Scientist: The target is a transposase DDE domain-containing protein from Bacillota, possibly just one domain of it.

Target sequence: MFCYNLNTACDRYGFVLGVHVSSGNVHDSKNFVPIFDQVKEKFPQMKAAVADAGYVTPHIAKHCFDNNVIPVLPYKRPMTKDGFFRKHEYVYDEHFDEYICPKEELLTYSRTDRDGYRLYHSNPSVCKNCDALSQCTQGKENKKTITRHIWTEYLEEANHLRHTPYNKKLYSLRSQTIERVFADFKEKHGMRYTHYRGKDKVRDEAMLAFACMNMKKLATWLSKAA

Starting minibinder sequence: MDELLRAARRLYNDVRELARRFDPDDDRDLELLKRLQDRYSENYDAFDSYPDDDDEDDEYLRRRIRRLFLKARAALRRMIAAAAAR

A model of the two together, with the target as the first chain:
Amino acid sequence: MFCYNLNTACDRYGFVLGVHVSSGNVHDSKNFVPIFDQVKEKFPQMKAAVADAGYVTPHIAKHCFDNNVIPVLPYKRPMTKDGFFRKHEYVYDEHFDEYICPKEELLTYSRTDRDGYRLYHSNPSVCKNCDALSQCTQGKENKKTITRHIWTEYLEEANHLRHTPYNKKLYSLRSQTIERVFADFKEKHGMRYTHYRGKDKVRDEAMLAFACMNMKKLATWLSKAA
Amino acid sequence: MDELLRAARRLYNDVRELARRFDPDDDRDLELLKRLQDRYSENYDAFDSYPDDDDEDDEYLRRRIRRLFLKARAALRRMIAAAAAR
């Protein structure tokens, strides 16, 4: 059974199959898909893909499901300011295509933007009289806007699967496997991420170090088989 | 809590089915609306009084139940408003 990590795609034996290095300010499904497709082509029997919080997006969830691969994603905490309602407190009703706010008022569909996000707006005439307005929006128009990607249902399914025993087990294995790979990377190969300033240089140095680690692991494996 | 989830799901399904065909001039629909409002109150009171288990799976289940009640109440309010406008 193979379990893959999308920031560092490795199997359960610690062989590194691919490396993705991201900055703290950029996460992009475009980087996930090329690595995923290369691994899936090499290993068509892949049944699950484990990724960190930086890859919790509708695009990635959809891509996994389209390829018959179970997404194993962690909880991604929303970036909600203290004192404000969280996004999950606004409830989408698919049968009426609307959102319901925590005060039980409606946000109705307005438009879909060119990136595939559907926009839902509250009625300012209702919201101006709301006693919870300061917990909802800071906008001058007394209008709450919520966005929903056309593929959000795939992310919602991935989040539901997070509560299954199968996904819980596989995600716990990610922590054990990737920690060993990074510990070996730091201790045995002398690499320090903090010494490099550019994302491209960090990626290049990490790829070289992980290639060396794979070659050493393979050499050890072959000498034992001999 | 699984029993509460099943009850909330059944309630929302029944409310949604009435909302699709609701005729505010039909006394049968008005009577069914009244019964569904009573079921909402009963089911919500049972849910609201259920003890917390303070664990992530319980919190997720509670969120699913609360979402069903919010959706059911929004649909009930729509029908009540339609009946009041006749």

All structures here are models, and every effect on binding is a computed estimate that has not been tested experimentally.

What do Y60E, A72S and R73K, all in the binder's third helix, do in round one?

Colleague: Computed binding goes down. Binder Tyr60 lies against target His160 and His163 and hydrogen-bonds to His160, while glutamate makes no steady contact. Nearby, binder Glu56 and Asp57 lose their links to target Arg162, His163 and Lys168. Lys73 keeps the arginine's salt bridge to target Glu104, and position 72 is off the interface, so I suspect the missing ring.

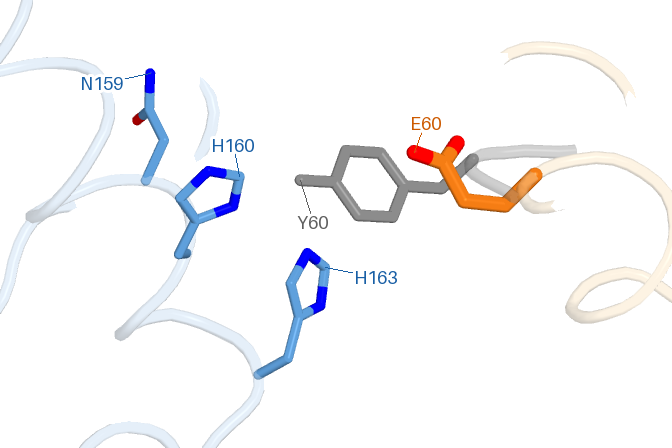
Y60E near target Asn159, His160 and His163, with the old side chain gray, the new one orange and target residues blue. In every panel, a dashed line is a polar contact in that particular model; the text goes by what most predictions agree on, which may be fewer bonds.

Scientist: What about R16Q in the first helix, with R78D in the third?

Colleague: The predicted effect is strongly negative, and the binder has no reliable placement. In the parent sequence, Arg16 hydrogen-bonds to target His95 and Arg78 pairs with target Glu98. Aspartate would plausibly repel Glu98, but the replacements can't be judged separately.

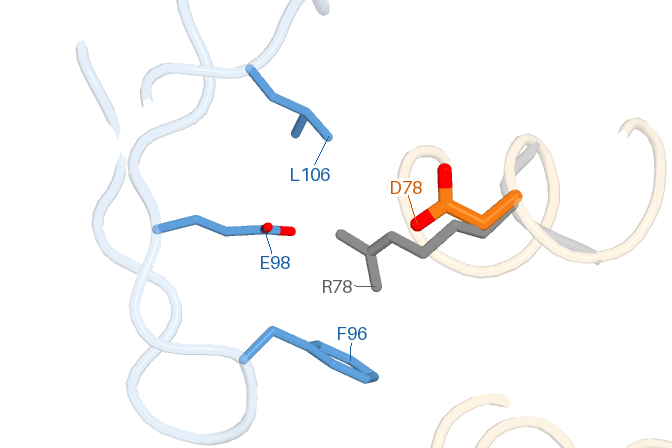
R78D laid onto the parent's pose, near target Phe96, Glu98 and Leu106.

Scientist: How does the round with E56D, R64E and R73N go?

Colleague: The model scores below the parent sequence. Binder Asp56 still pairs with target Arg162, though the shorter chain no longer rests on His163. Binder Arg64 only grazes target His160, and glutamate loses that touch. Neutral Asn73 offers target Glu104 a hydrogen bond in place of a salt bridge, which may be a poorer match for a charged group.

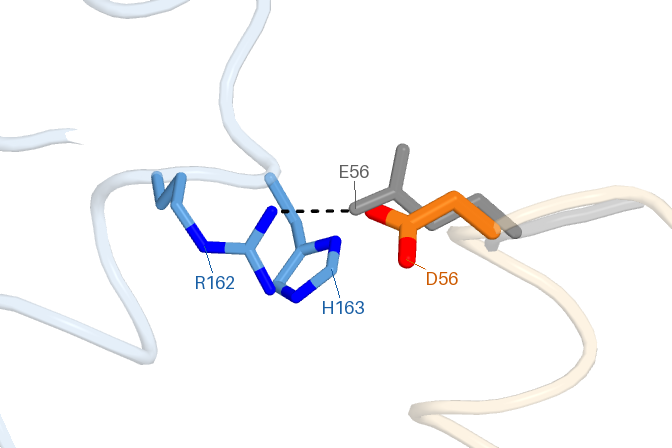
E56D beside target Arg162 and His163.

Scientist: And Y60K, R63H and R73N together?

Colleague: The modelled interface deteriorates sharply. Lysine, like glutamate, fails to take over binder Tyr60's contacts, and the links from binder Glu56 and Asp57 disappear again. Binder His63 loses the arginine's hydrogen bond and packing with target His88, perhaps for lack of reach. Asn73 again only hydrogen-bonds to target Glu104.

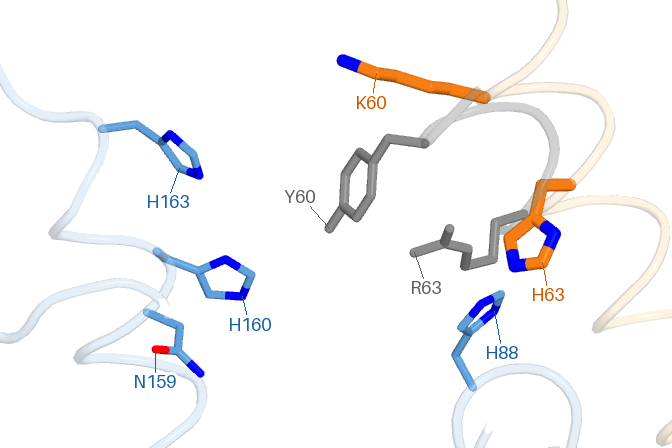
Y60K and R63H with target His88, Asn159, His160 and His163.

Scientist: What happens with Y12N and R78L?

Colleague: Computed binding goes down. Binder Tyr12, in the first helix, hydrogen-bonds to target Asp93 and leans on His95; the smaller asparagine does neither. Binder Leu78 has no charge to offer target Glu98. Either loss could account for the result.

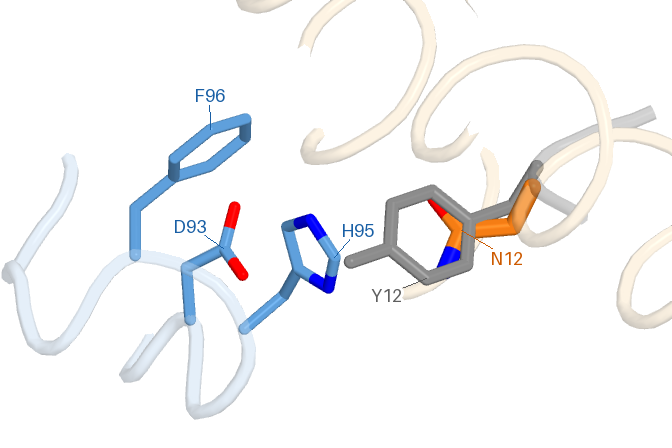
Y12N near target Asp93, His95 and Phe96.

Scientist: Next are R16K, D57E and R78W.

Colleague: Their predicted effect is negative. Binder Glu57 preserves the hydrogen bond to target His163 and the salt bridge to Lys168. Binder Lys16 still touches target His95 but without a hydrogen bond, and Trp78 finds no lasting partner. Bulk seems no substitute for positive charge opposite target Glu98.

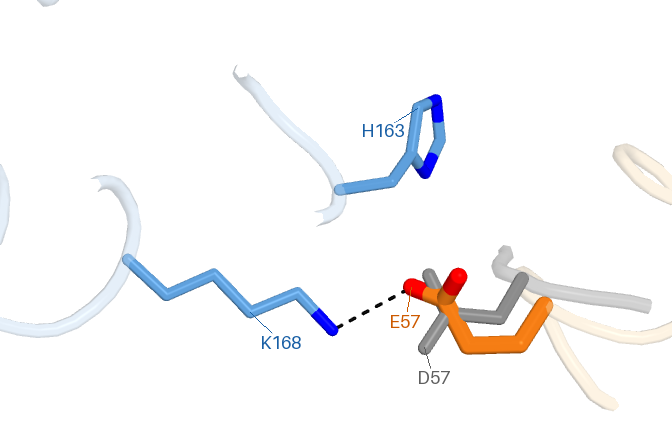
D57E beside target His163 and Lys168.

Scientist: What comes of L4I, E56D and A74N?

Colleague: Computed binding goes up, and this becomes the parent sequence. Binder Ala74 simply rests on target Ile100; asparagine keeps that contact and adds a hydrogen bond to Asp93 on a target strand. Binder Tyr12 shifts its hydrogen bond from Asp93 to target Glu94, which binder Arg16 now also pairs with. Ile4 is off the interface, and Asp56 keeps target Arg162 while releasing His163. Asn74's amide is the likeliest contributor, though it isn't tested alone.

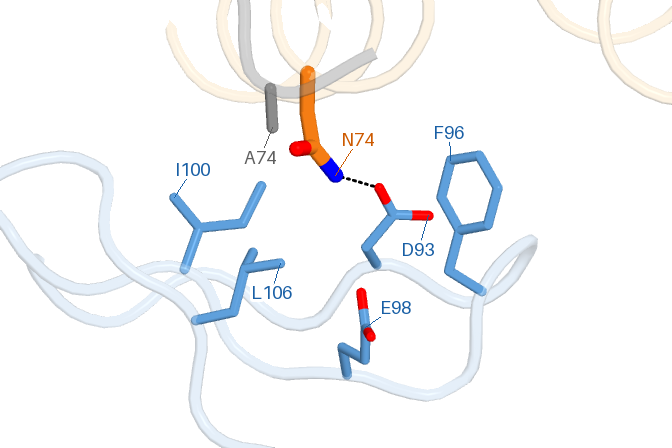
A74N among target Asp93, Phe96, Glu98, Ile100 and Leu106.

Scientist: On that parent sequence, what do R39Q and R67E do?

Colleague: Computed binding is essentially unchanged, and neither is kept. Binder position 39, in the second helix, doesn't engage the target. At binder position 67, both arginine and glutamate lie against target Val91, a contact that presumably uses the carbon stem rather than the charged tip.

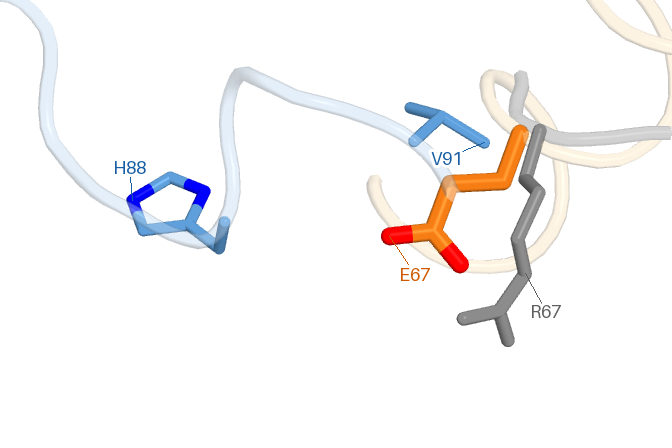
R67E near target His88 and Val91.

Scientist: How about I4L, A19V and Y60E?

Colleague: The modelled interface deteriorates. Binder Val19 meets target His95 more fully than alanine does, and position 4 stays out of contact. But Glu60 again gives up target His160 and His163, and binder Arg63 loses its hydrogen bond to target His88. A flat ring with a hydroxyl appears to suit those histidines better than a flexible charged chain.

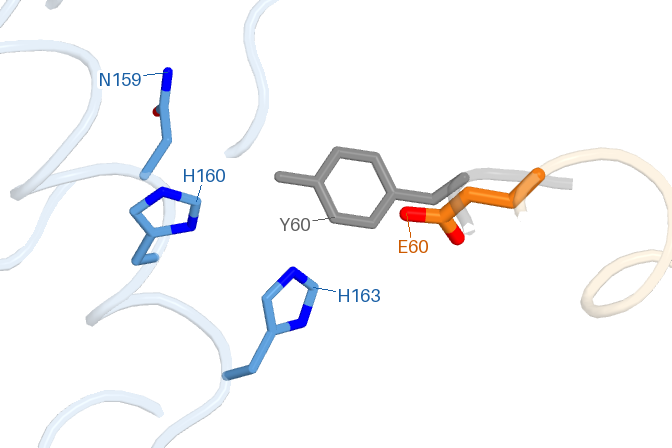
Y60E near target Asn159, His160 and His163.

Scientist: What is the result for D57S with K71S?

Colleague: Computed binding goes down steeply, with no dependable docking arrangement. In the parent sequence, Asp57 engages target His163 and Lys168, while Lys71 lies across target Val91 and Asp93 and pairs with Glu94. Serine is short and neutral, so it probably can't do either job.

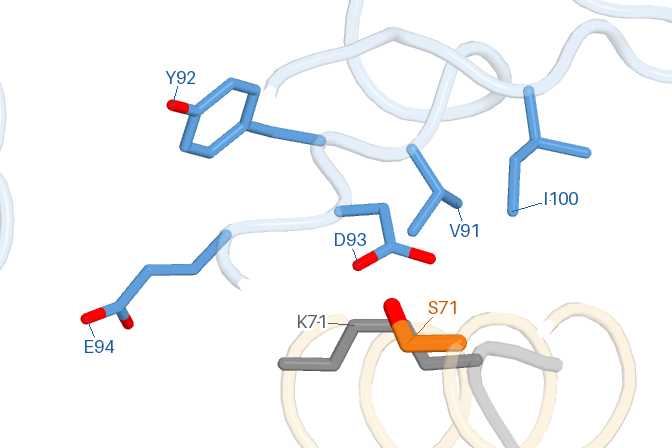
K71S near target Val91, Tyr92, Asp93, Glu94 and Ile100.

Scientist: And the round with D56E, N74A and R78N?

Colleague: In the predictions it scores below the parent sequence. Binder Glu56 regains target His163, but Ala74 cannot hydrogen-bond to target Asp93, and binder Tyr12 and Arg16 leave target Glu94 for their earlier partners. Asn78 drops both the salt bridge to target Glu98 and the arginine's packing on Phe96, so the reversions can't be blamed by themselves.

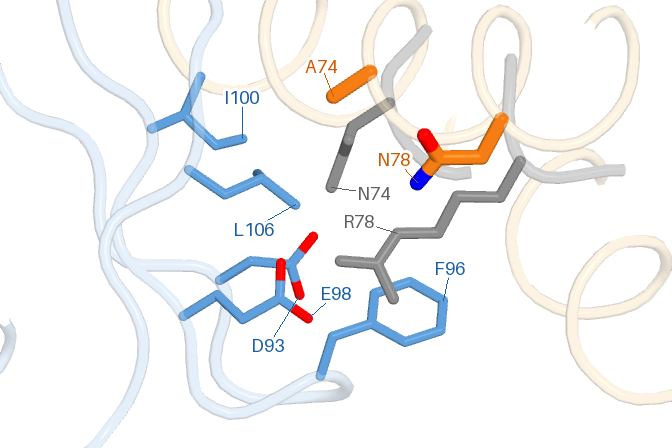
N74A and R78N with target Asp93, Phe96, Glu98, Ile100 and Leu106.

Scientist: What do Y40V and R77S do?

Colleague: The modelled interface improves, and both carry into a new parent sequence. Binder position 40, in the second helix, touches the target in neither form, and Ser77 gives up a salt bridge to target Glu104. Elsewhere, binder Arg66 gains packing and a backbone hydrogen bond with target Glu89, and Arg67 pairs with target Glu94 as Tyr12 and Arg16 let go of it. The local contacts don't explain the gain; the third helix may settle differently.

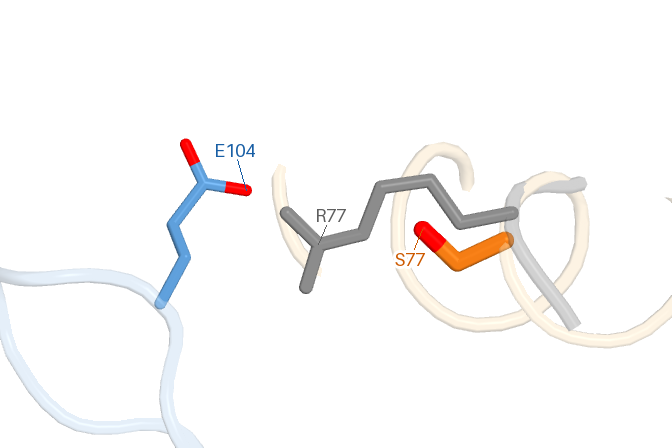
R77S near target Glu104.

Scientist: Then R6A, L68G and S77R?

Colleague: The predicted effect is negative. Binder Arg77 recovers its salt bridge to target Glu104, but binder Arg66 and Asn74 lose their packing on target Glu89 and Phe96, respectively. Binder positions 6 and 68 don't touch the target. Glycine tends to loosen helices, however, so the arginine need not be the cause.

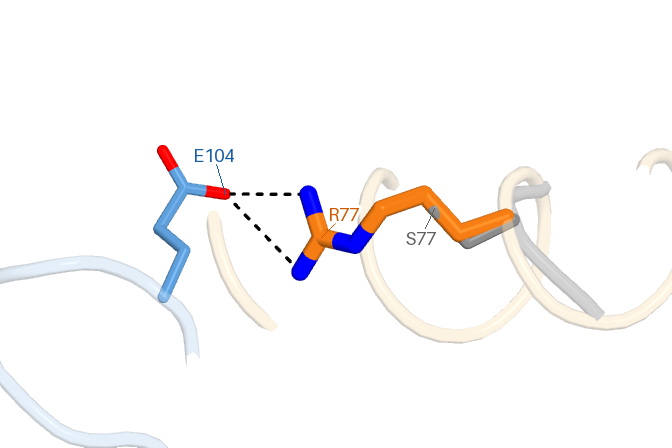
S77R near target Glu104.

Scientist: What about L68G with I80V?

Colleague: Computed binding goes down. Neither third-helix position contacts the target, yet binder Arg66 lets go of target Glu89, and Asn74 of target Phe96. Similar losses accompany both Gly68 variants, which suggests that Leu68 supports the binding helix from within the binder.

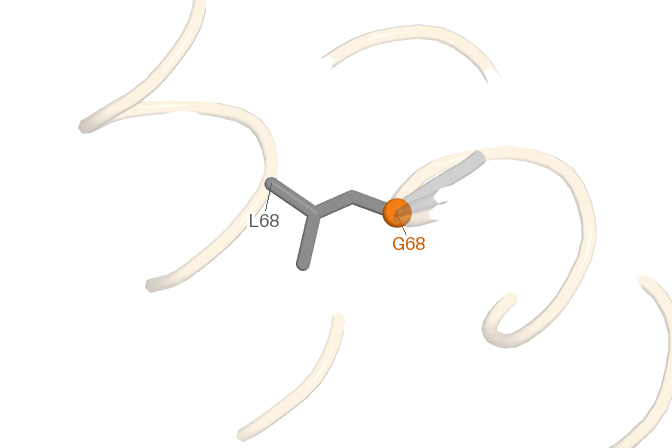
L68G, with no target residue close enough to be drawn.

Scientist: How do N43T, R67E and R73K fare?

Colleague: The modelled interface deteriorates. Binder position 43 is out of contact, and Lys73 keeps the salt bridge to target Glu104. Glu67 still rests on target Val91 but cannot pair with Glu94, which binder Tyr12 and Arg16 take back. Binder Arg64 picks up target His160, while Arg66 loses target Glu89 and Asn74 loses target Phe96. R67E may cost more than before because this parent sequence uses the arginine's charge.

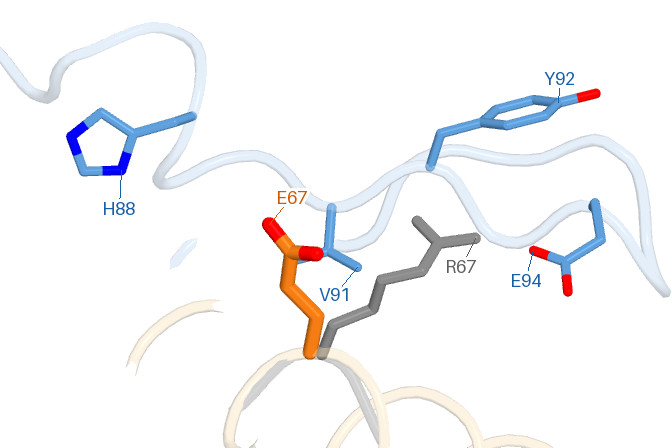
R67E near target His88, Val91, Tyr92 and Glu94.

Scientist: What follows from E59V, L70I and R73Q?

Colleague: The predicted effect is severely negative, leaving the binder's position uncertain. In the parent sequence, Glu59 only brushes target His88, Leu70 sits on Val91 and Glu104, and Arg73 pairs with Glu104. Isoleucine and valine branch near the backbone and suit helices less well, and glutamine is uncharged. Any of these could contribute.

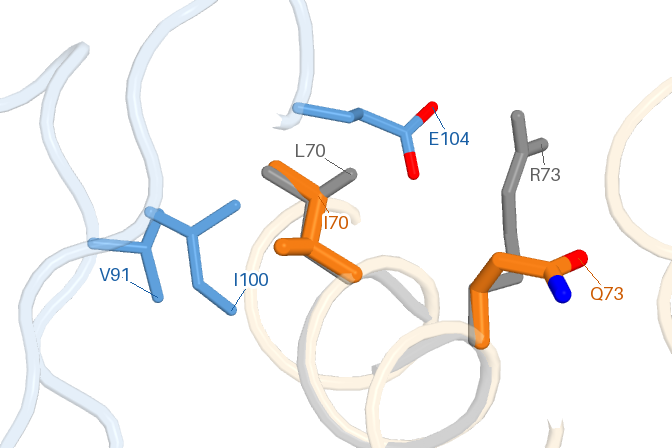
L70I and R73Q laid onto the parent's pose, near target Val91, Ile100 and Glu104.

Scientist: And D56Y, E59T and N74R?

Colleague: Computed binding goes down by a wide margin, and the binder shifts. Binder Tyr56 trades the salt bridge with target Arg162 for contacts with His160 and His163, while binder Asp57 and Tyr60 lose their polar links. Thr59 doesn't engage the target. Arg74 keeps target Ile100 but leaves Asp93 and Phe96 for Leu106 and the Glu104 backbone. The larger side chains may push the helix out of place.

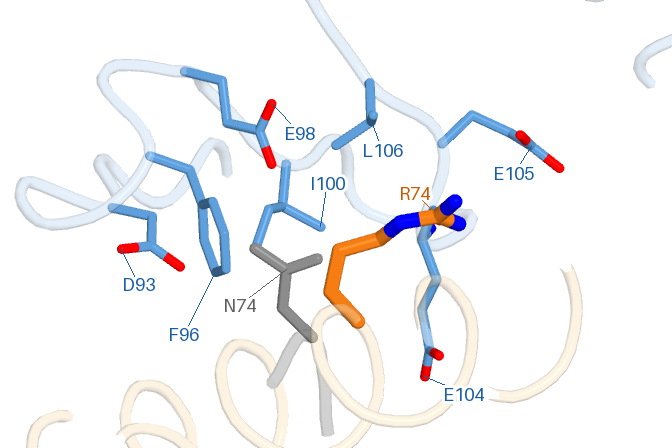
N74R among target Asp93, Phe96, Glu98, Ile100, Glu104, Glu105 and Leu106.

Scientist: Which design comes out best overall?

Colleague: The one carrying L4I, Y40V, E56D, A74N and R77S. Its model scores far above the starting design, with a confidently predicted interface.

Final sequence: MDEILRAARRLYNDVRELARRFDPDDDRDLELLKRLQDRVSENYDAFDSYPDDDDDDDEYLRRRIRRLFLKARNALSRMIAAAAAR

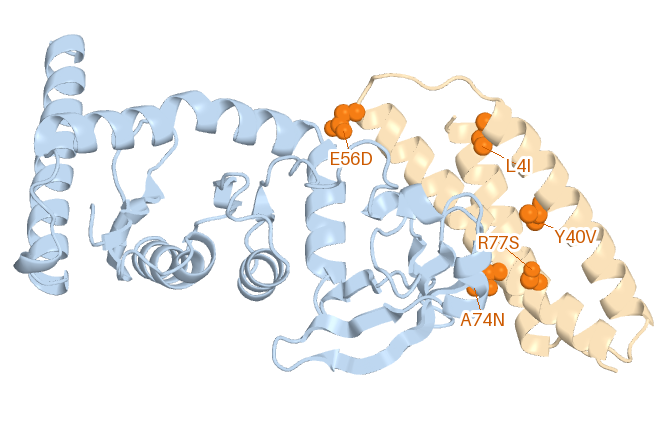
The whole final complex, with the target pale blue, the binder pale orange and side chains that differ from the start as orange spheres.

Scientist: So what does this target want from a binder?

Colleague: The predictions favor an interface carried by the binder's third helix, with charges matched along its length. At one end, they favor acidic residues at 56 and 57 for target Arg162, His163 and Lys168, and Tyr60 against target His160 and His163. In the middle, binder Arg63 and Arg66 hydrogen-bond to target His88 and the Glu89 backbone, while Leu70 covers target Val91. Positive side chains at binder 67, 71, 73 and 78 meet target Glu94, Glu104 and Glu98. A compact amide at 74 serves both target Asp93 and the hydrophobic Phe96 and Ile100.

The designs predicted to do worse include those that replace Tyr60 or Arg78, remove charge at 57, 71 or 73, put glycine at 68, or add bulk at 56 and 74. Those replacements all come in combinations, so each warning is an inference. Nor is every salt bridge needed, since the best model has serine at 77.